# Side-chain swaps in a minibinder against an XRE family regulator

The target is an XRE family transcriptional regulator from Capnocytophaga.

Target sequence: MIQAHTIQVNLKPEIIAQIDDTAIAHLHIKTSENTSTLKKWMRYGSEKLTHYSFLIALSEVFSLPVEELVEVHRS

Starting binder sequence: SRALLASIEEKFDIIERLAGQAGPDDPAMKDELSRYVDMLQHEMFIFLVDARDDPELRRDLRKATARFIRVLAFAMRKLQ

Co-folded model of the target and the binder:
């Protein structure tokens, strides 16, 4: 991230809680990423969660605007 | 912010030009295209953060997101 030292962005906890096997299957189809890889990204975090194309895939799975998927932590 | 949106729109233009010029086996062009795609993804993410608190920026975000989808699809066909 260009500003990783001052801004940290995470998926909202309520979004993470909704990521079940069905959501992972849809994400696999939309992103072509292995389901085991997607589960690791969700559980442990990943720089891939800051790729805007991945956020778009999530927004389509949950039918939410991309700005409603994330929370921002400023430090 | 207007400066960041201008930078994003410039990168859309650059990516479309690079992807339109890329030959089938041009590794240097693919590397440069990939670098601009990565920068664009990051700038869109920063713009998302800015737009969370500004309804007018949310409109701009929505328009930029629609263009991002089209431009990324075009670029990805060339990067495969």

All structures and effects on binding are computational predictions, not measurements.

Trial 1. The Gln41→His + Met44→Arg variant is predicted to bind far more weakly than the baseline (the best design so far, here the starting one). On binder helix 2, Gln41 hydrogen-bonds to the backbone of target Tyr52 and Ser53 and to the Ser53 side chain, while Met44 rests against Tyr52. The variant has no reliable bound arrangement, and the effects of the swaps cannot be separated.

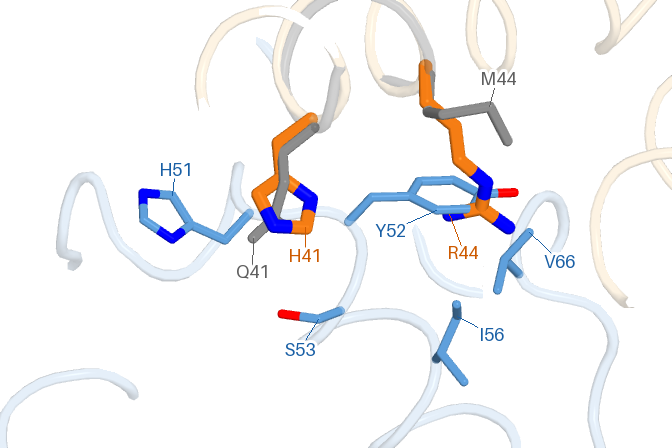
Gln41→His + Met44→Arg overlaid on the earlier pose, with old side chains in gray, new ones in orange, and target His51, Tyr52, Ser53, Ile56 and Val66 in blue. Dashes in these pictures mark polar contacts in a single prediction; a bond that most other predictions lack is treated as absent in the text.

Trial 2. When Thr65→Ile is put into the binder, predicted affinity falls sharply. Thr65, on helix 3, hydrogen-bonds to target Tyr52 and lies against both Tyr52 and Ile56. With isoleucine, the binder cannot be placed with confidence. The missing hydroxyl, the added bulk or both may be responsible.

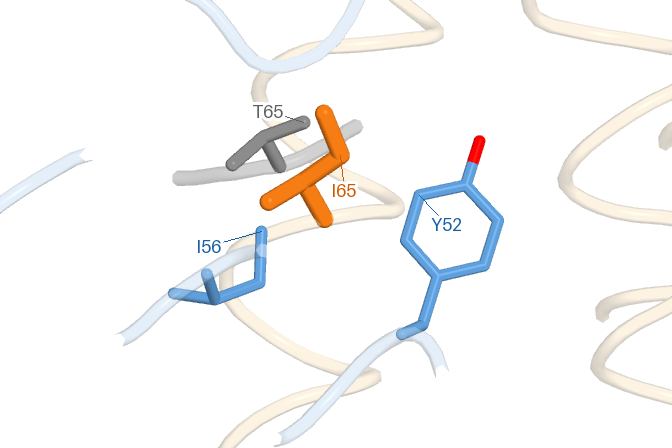
Thr65→Ile beside target Tyr52 and Ile56.

Trial 3. Leu72→His, placed in the baseline, gives a large favorable shift in predicted binding. Leu72 on helix 3 only grazes target Ser53, whereas histidine settles against it, and a polar ring plausibly suits the serine hydroxyl better. Binder Phe45 loses contact with target Leu55, and binder Thr65 with target Ile56. The swap is carried forward.

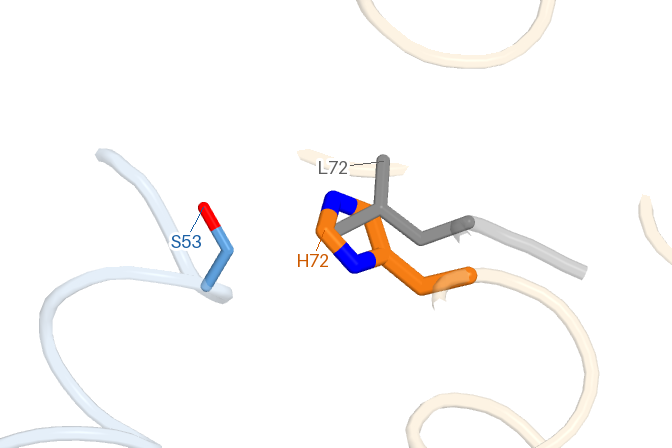
Leu72→His beside target Ser53.

Trial 4. If His42→Gln + Met44→Phe is made, the binder is expected to bind much worse. On helix 2, His42 is only marginally in contact with target Thr50 and His51, while Met44 meets target Tyr52. A rigid ring may fit there less readily than flexible methionine, but the variant yields no dependable pose and neither swap is isolated.

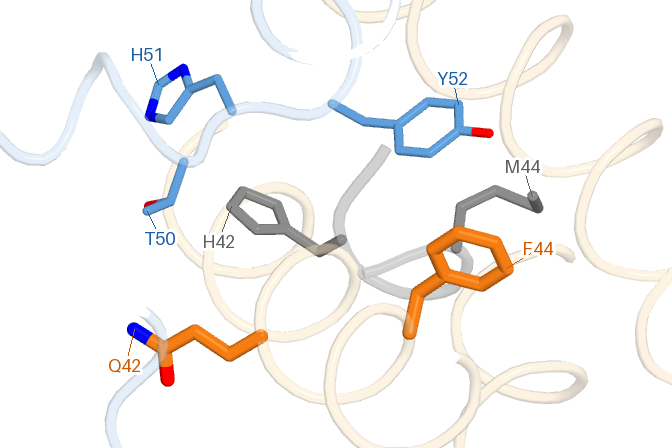
His42→Gln + Met44→Phe near target Thr50, His51 and Tyr52.

Trial 5. With Gln41→Leu + Ile46→Leu, modelled target engagement is greatly reduced. Leu41 contacts target His51 but lacks glutamine's hydrogen bonds to Tyr52 and Ser53. Binder position 46, also on helix 2, has no consistent contact before or after. On helix 3, Thr65 stops packing against target Tyr52, and Phe68 and His72 leave target Ser53, which suggests a wider loosening of the interface.

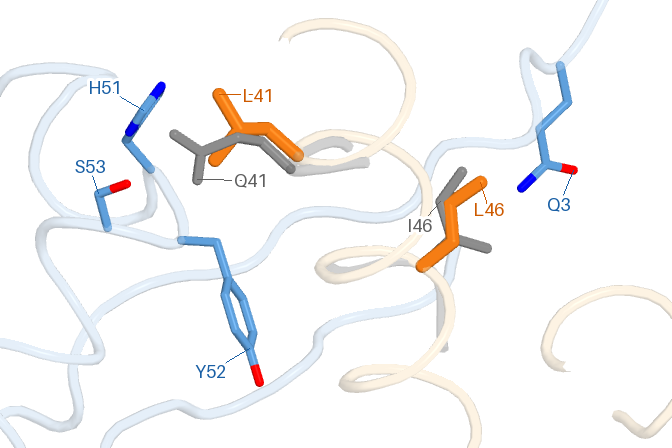
Gln41→Leu + Ile46→Leu with target Gln3, His51, Tyr52 and Ser53.

Trial 6. The Phe45→Val + Leu48→Ala variant is predicted to bind much more tightly than the baseline. On helix 2, Phe45 contacts target Ile7, Val9 and Thr50, whereas Val45 meets Tyr52 and Leu55. Ala48 scarcely reaches target Tyr52, Val66 and Glu67, against which Leu48 packs. The pose shifts, bringing binder Gln41, Ile46 and Val49 against target His51, Ile7 and Glu67, respectively. Binder Leu61 and Arg62 lose target Glu67, and binder Ile69 loses target Ile56. Smaller side chains may let the helix seat better, though neither swap can be credited alone. Both join His72 in the baseline.

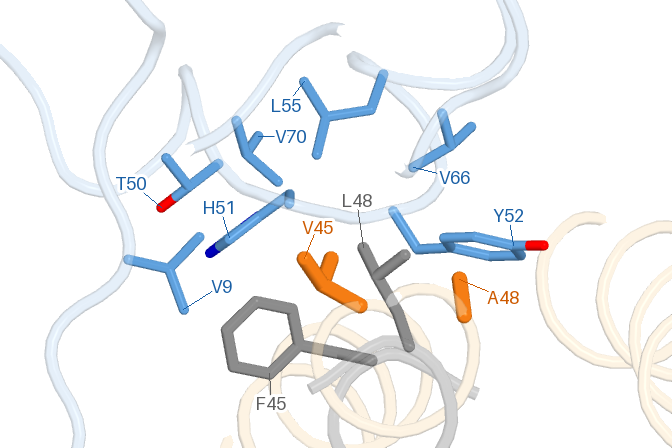
Phe45→Val + Leu48→Ala among target Val9, Thr50, Tyr52, Leu55 and Val66.

Trial 7. When Gln41→Phe + Arg58→Met is introduced, computed affinity falls steeply. Phe41 lies against target His51 and Ser53 and forms a main-chain hydrogen bond with Tyr52, but glutamine's side-chain bonds are gone. On helix 3, neutral Met58 cannot replace the salt bridge from Arg58 to target Glu67. Either change could contribute.

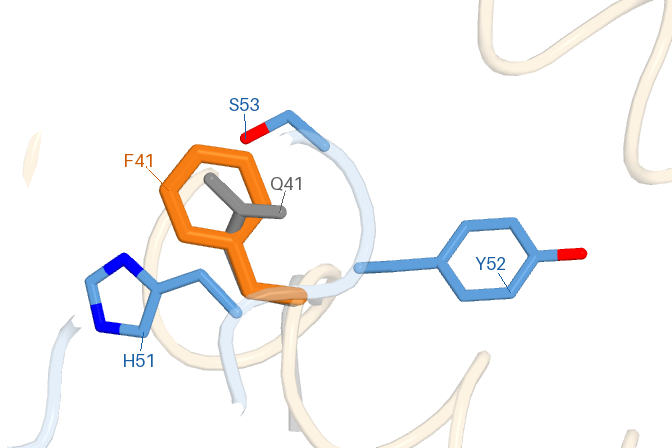
Gln41→Phe beside target His51, Tyr52 and Ser53.

Trial 8. Met44→Ser leaves predicted binding about where it was. Serine still contacts target Tyr52, so a long hydrophobic side chain appears unnecessary at this position. With no clear gain, the baseline keeps methionine.

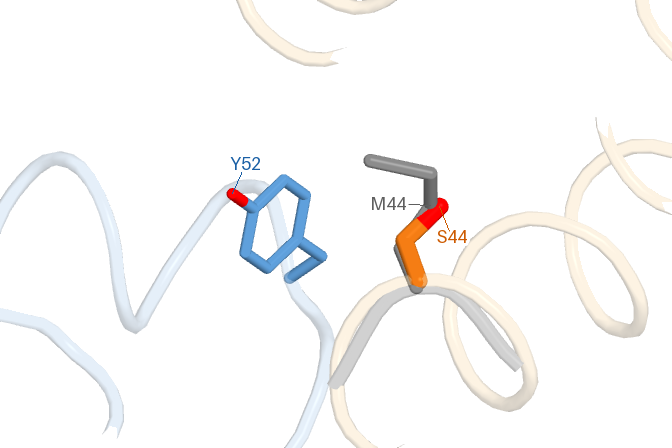
Met44→Ser beside target Tyr52.

Trial 9. If Gln41→Leu is made alone, the binder is expected to bind about equally well. Leucine keeps the contact with target His51, and a main-chain hydrogen bond to Tyr52 may offset the loss of glutamine's side-chain bonds. Binder His72 loses target Ser53. The contrast with trial 5 could reflect either the shifted baseline or the second swap there. Gln41 stays.

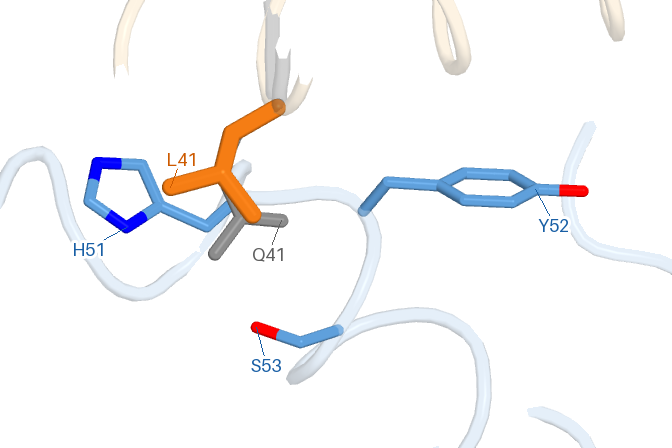
Gln41→Leu beside target His51, Tyr52 and Ser53.

Trial 10. With Met44→Val + Leu61→Phe, predicted target engagement is reduced. Val44 still meets target Tyr52, and Phe61 on helix 3 now presses on the same residue, which Leu61 only brushes. Binder Val45 and Ile46 gain target Val70 and Val9, respectively. However, binder Thr65 loses its hydrogen bond to Tyr52, and Phe68 and His72 part from target Ile56 and Ser53. Crowding around the tyrosine may displace helix 3.

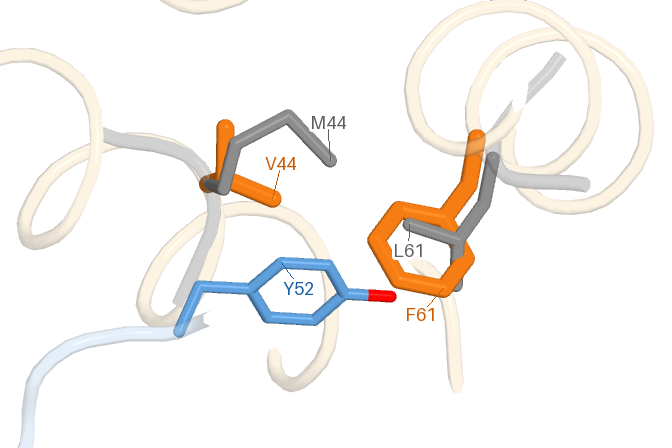
Met44→Val + Leu61→Phe around target Tyr52.

Trial 11. The Asp50→Tyr + Arg52→Met variant is predicted to bind about as well as the baseline. These helix 2 swaps remove the salt bridges from Asp50 to target Arg74 and from Arg52 to target Glu68. Met52 keeps contact with target Glu67, which binder Val49 loses. Binder Tyr50 and Val49 now reach target Ile7, and binder Asp53 pairs with Arg74. Gains and losses seem to cancel, and neither swap is kept.

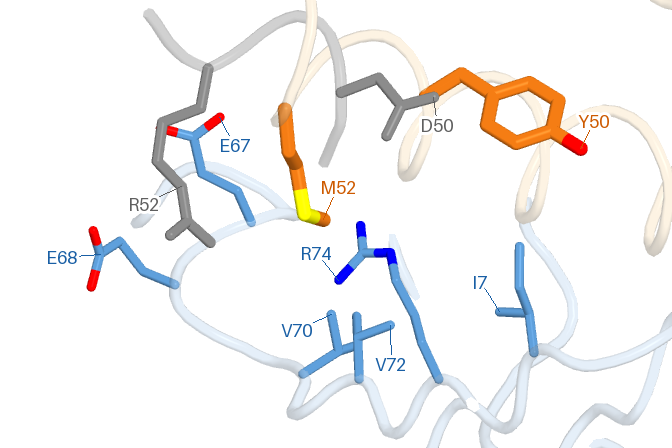
Asp50→Tyr + Arg52→Met with target Ile7, Glu67, Glu68 and Arg74.

Trial 12. When Asp60→Glu is put into the binder, predicted affinity holds. Neither residue makes a lasting target contact from this helix 3 position, and the charge is conserved, which probably explains the result. The baseline is unchanged.

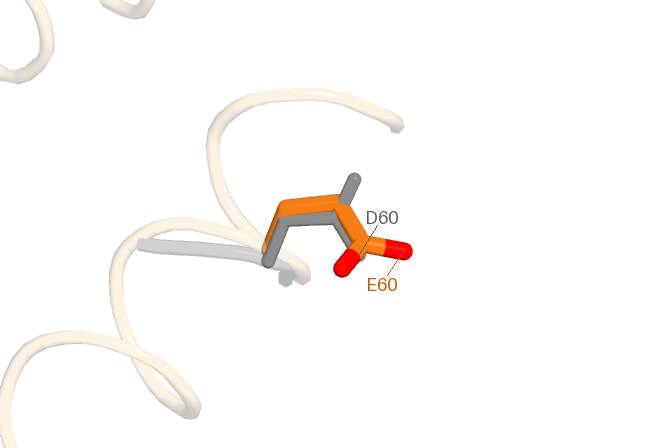
Asp60→Glu, with no target residue near enough to draw.

Trial 13. Gln41→His + Val45→Trp gives a large unfavorable shift in modelled binding. Trp45 spreads across target Val9 to Leu11, Thr50 to Tyr52, Leu55 and Val70, and hydrogen-bonds to the backbone of Thr50 and His51. Binder Leu61 also gains target Val66 and Glu67. Yet His41 lacks glutamine's bonds to target Ser53, binder His72 leaves that serine, and binder Asp50 loses target Arg74. Tryptophan may make its contacts at the expense of the overall fit, although its effect is not isolated.

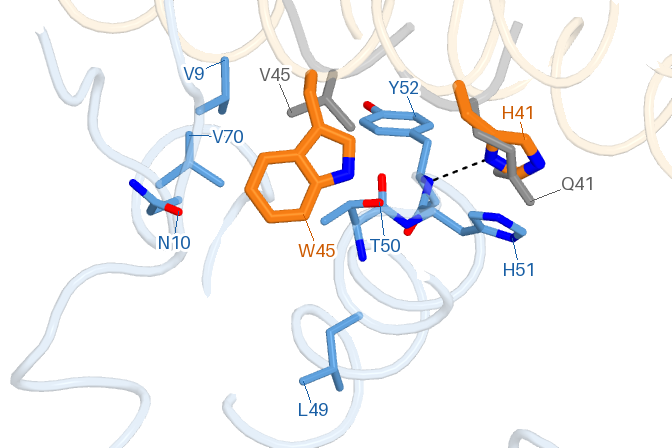
Gln41→His + Val45→Trp among target Val9, Asn10, Thr50, His51, Tyr52 and Val70.

Trial 14. If Val49→Arg + Phe68→Tyr is made, the binder is expected to bind far worse. Arg49 on helix 2 keeps target Val72 but loses Glu67. The salt bridge from neighboring Asp50 to target Arg74 also goes, perhaps disturbed by the added positive charge. On helix 3, Tyr68 hydrogen-bonds to target Ser53, while binder Gln41 loses its bonds to that residue. Binder Ile69 regains target Ile56, evidently without making up the difference.

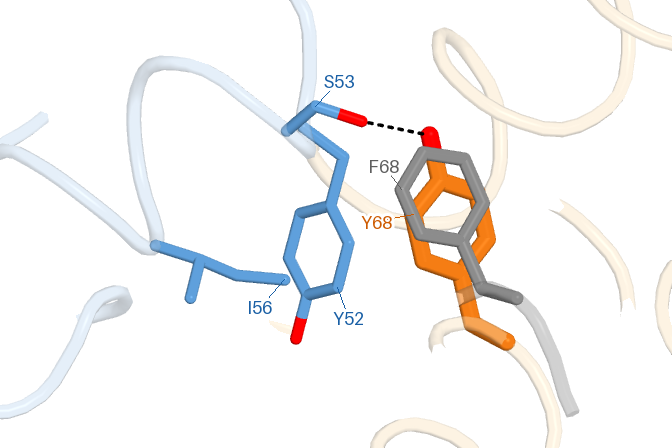
Phe68→Tyr beside target Tyr52, Ser53 and Ile56.

Trial 15. With Val45→Tyr, computed target engagement is greatly reduced. Tyrosine keeps target Leu55 and reaches Val9, Thr50 and Val70, but gives up Tyr52. Several contacts revert toward the starting arrangement: binder Leu61 regains target Glu67, while binder Ile46 and Val49 lose target Ile7 and Glu67. The salt bridge from binder Asp50 to target Arg74 breaks as well. This single swap supports the inference that a large ring at position 45 prevents the seating that valine allows.

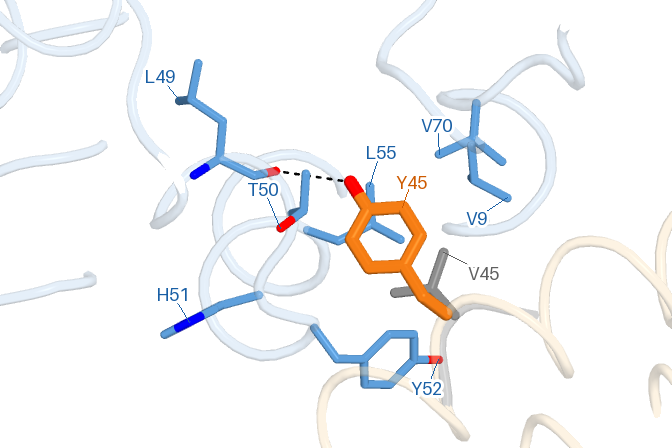
Val45→Tyr among target Val9, Thr50, Tyr52, Leu55 and Val70.

Trial 16. The Ala22→Val variant is predicted to bind much like the baseline. Position 22 lies in a binder loop with no persistent target contact in either form, so the extra bulk presumably has little bearing on the interface. Alanine stays.

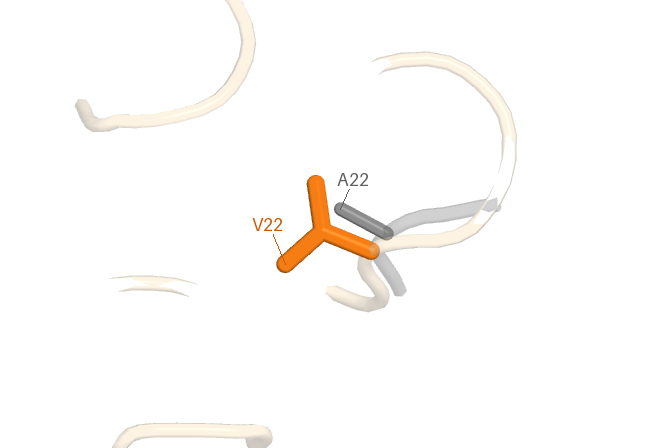
Ala22→Val, with no target residue within drawing range.

Trial 17. When Arg52→Lys is introduced, modelled affinity holds. Like arginine, lysine lies along target Glu67 and forms a salt bridge with Glu68. Either long, positive side chain appears to suit this acidic patch, and the baseline retains arginine.

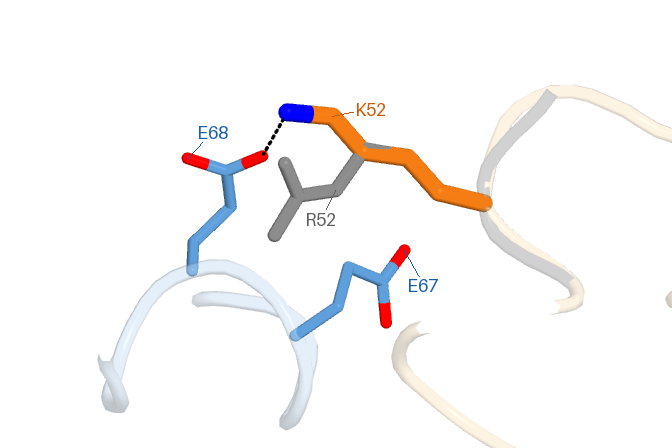
Arg52→Lys beside target Glu67 and Glu68.

Trial 18. Phe68→Tyr, placed alone in the baseline, shifts predicted binding unfavorably. The ring still covers target Tyr52, Ser53 and Ile56 and adds a hydrogen bond to Ser53. Binder His72 switches from packing against that serine to hydrogen-bonding with it, while binder Gln41 loses its bonds to it. The hydroxyl may disturb the local fit. Losing the Gln41 bonds is unlikely to be the whole explanation, since trial 9 tolerates their absence.

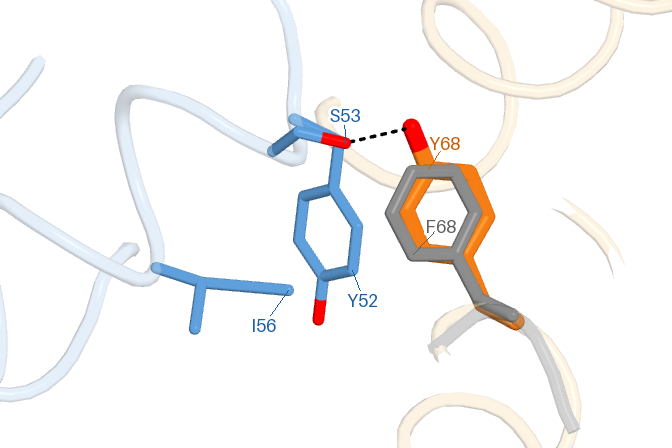
Phe68→Tyr with target Tyr52, Ser53 and Ile56.

Trial 19. If Gln41→Phe is made alone, the binder is expected to bind worse. Phe41 keeps only the contact with target His51, and binder His72 loses target Ser53. Unlike leucine in trial 9, phenylalanine here gains no main-chain hydrogen bond, which may account for the difference. The decline is smaller than in trial 7, suggesting that Arg58→Met adds to the cost there.

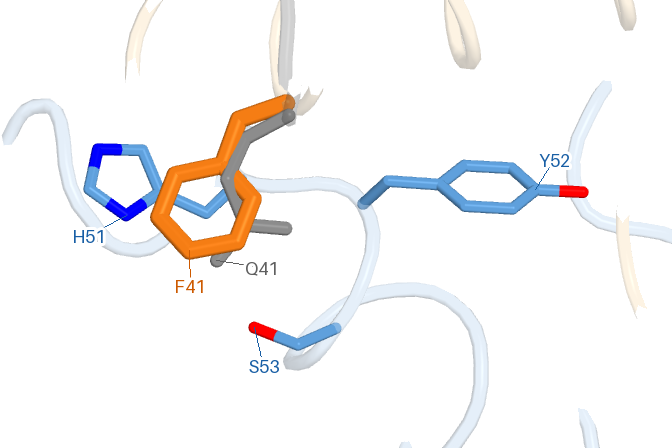
Gln41→Phe with target His51, Tyr52 and Ser53.

The best design overall is that of trial 6, carrying Phe45→Val + Leu48→Ala + Leu72→His. It has a confidently modelled interface and is predicted to bind far better than the starting design.

Final binder sequence: SRALLASIEEKFDIIERLAGQAGPDDPAMKDELSRYVDMLQHEMVIFAVDARDDPELRRDLRKATARFIRVHAFAMRKLQ

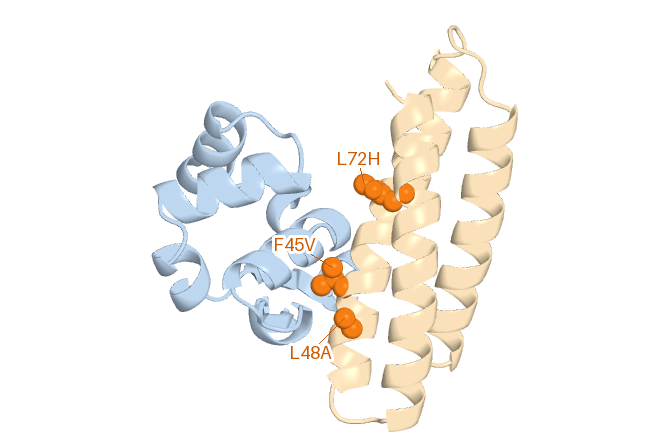
The final complex, with the target in pale blue, the binder in pale orange and side chains that differ from the start as orange spheres.

The predictions favor a binder whose helices 2 and 3 surround target Tyr52 and Ser53 without crowding them. On helix 2, they favor the compact pair Val45 and Ala48, tested only together. Position 41 suits glutamine, which hydrogen-bonds to both target residues, although leucine is tolerated in the final design. Position 44 accepts methionine or serine. On helix 3, the preferred side chains are a small hydroxyl-bearing Thr65 at Tyr52, a nonpolar Phe68 ring across Tyr52, Ser53 and Ile56, and a polar His72 ring at Ser53.

Around this center, hydrophobic binder Ile46 and Val49 cover target Ile7 and Val72. Binder Asp50, Arg52 and Arg58 pair with target Arg74, Glu68 and Glu67, respectively. Arg58 appears worth keeping, whereas Asp50 and Arg52 can be replaced together when other contacts compensate. The predictions disfavor large aromatics at binder position 45, phenylalanine at 41, isoleucine at 65 and tyrosine at 68. They suggest judging an added contact or hydrogen bond by what it displaces elsewhere in the interface.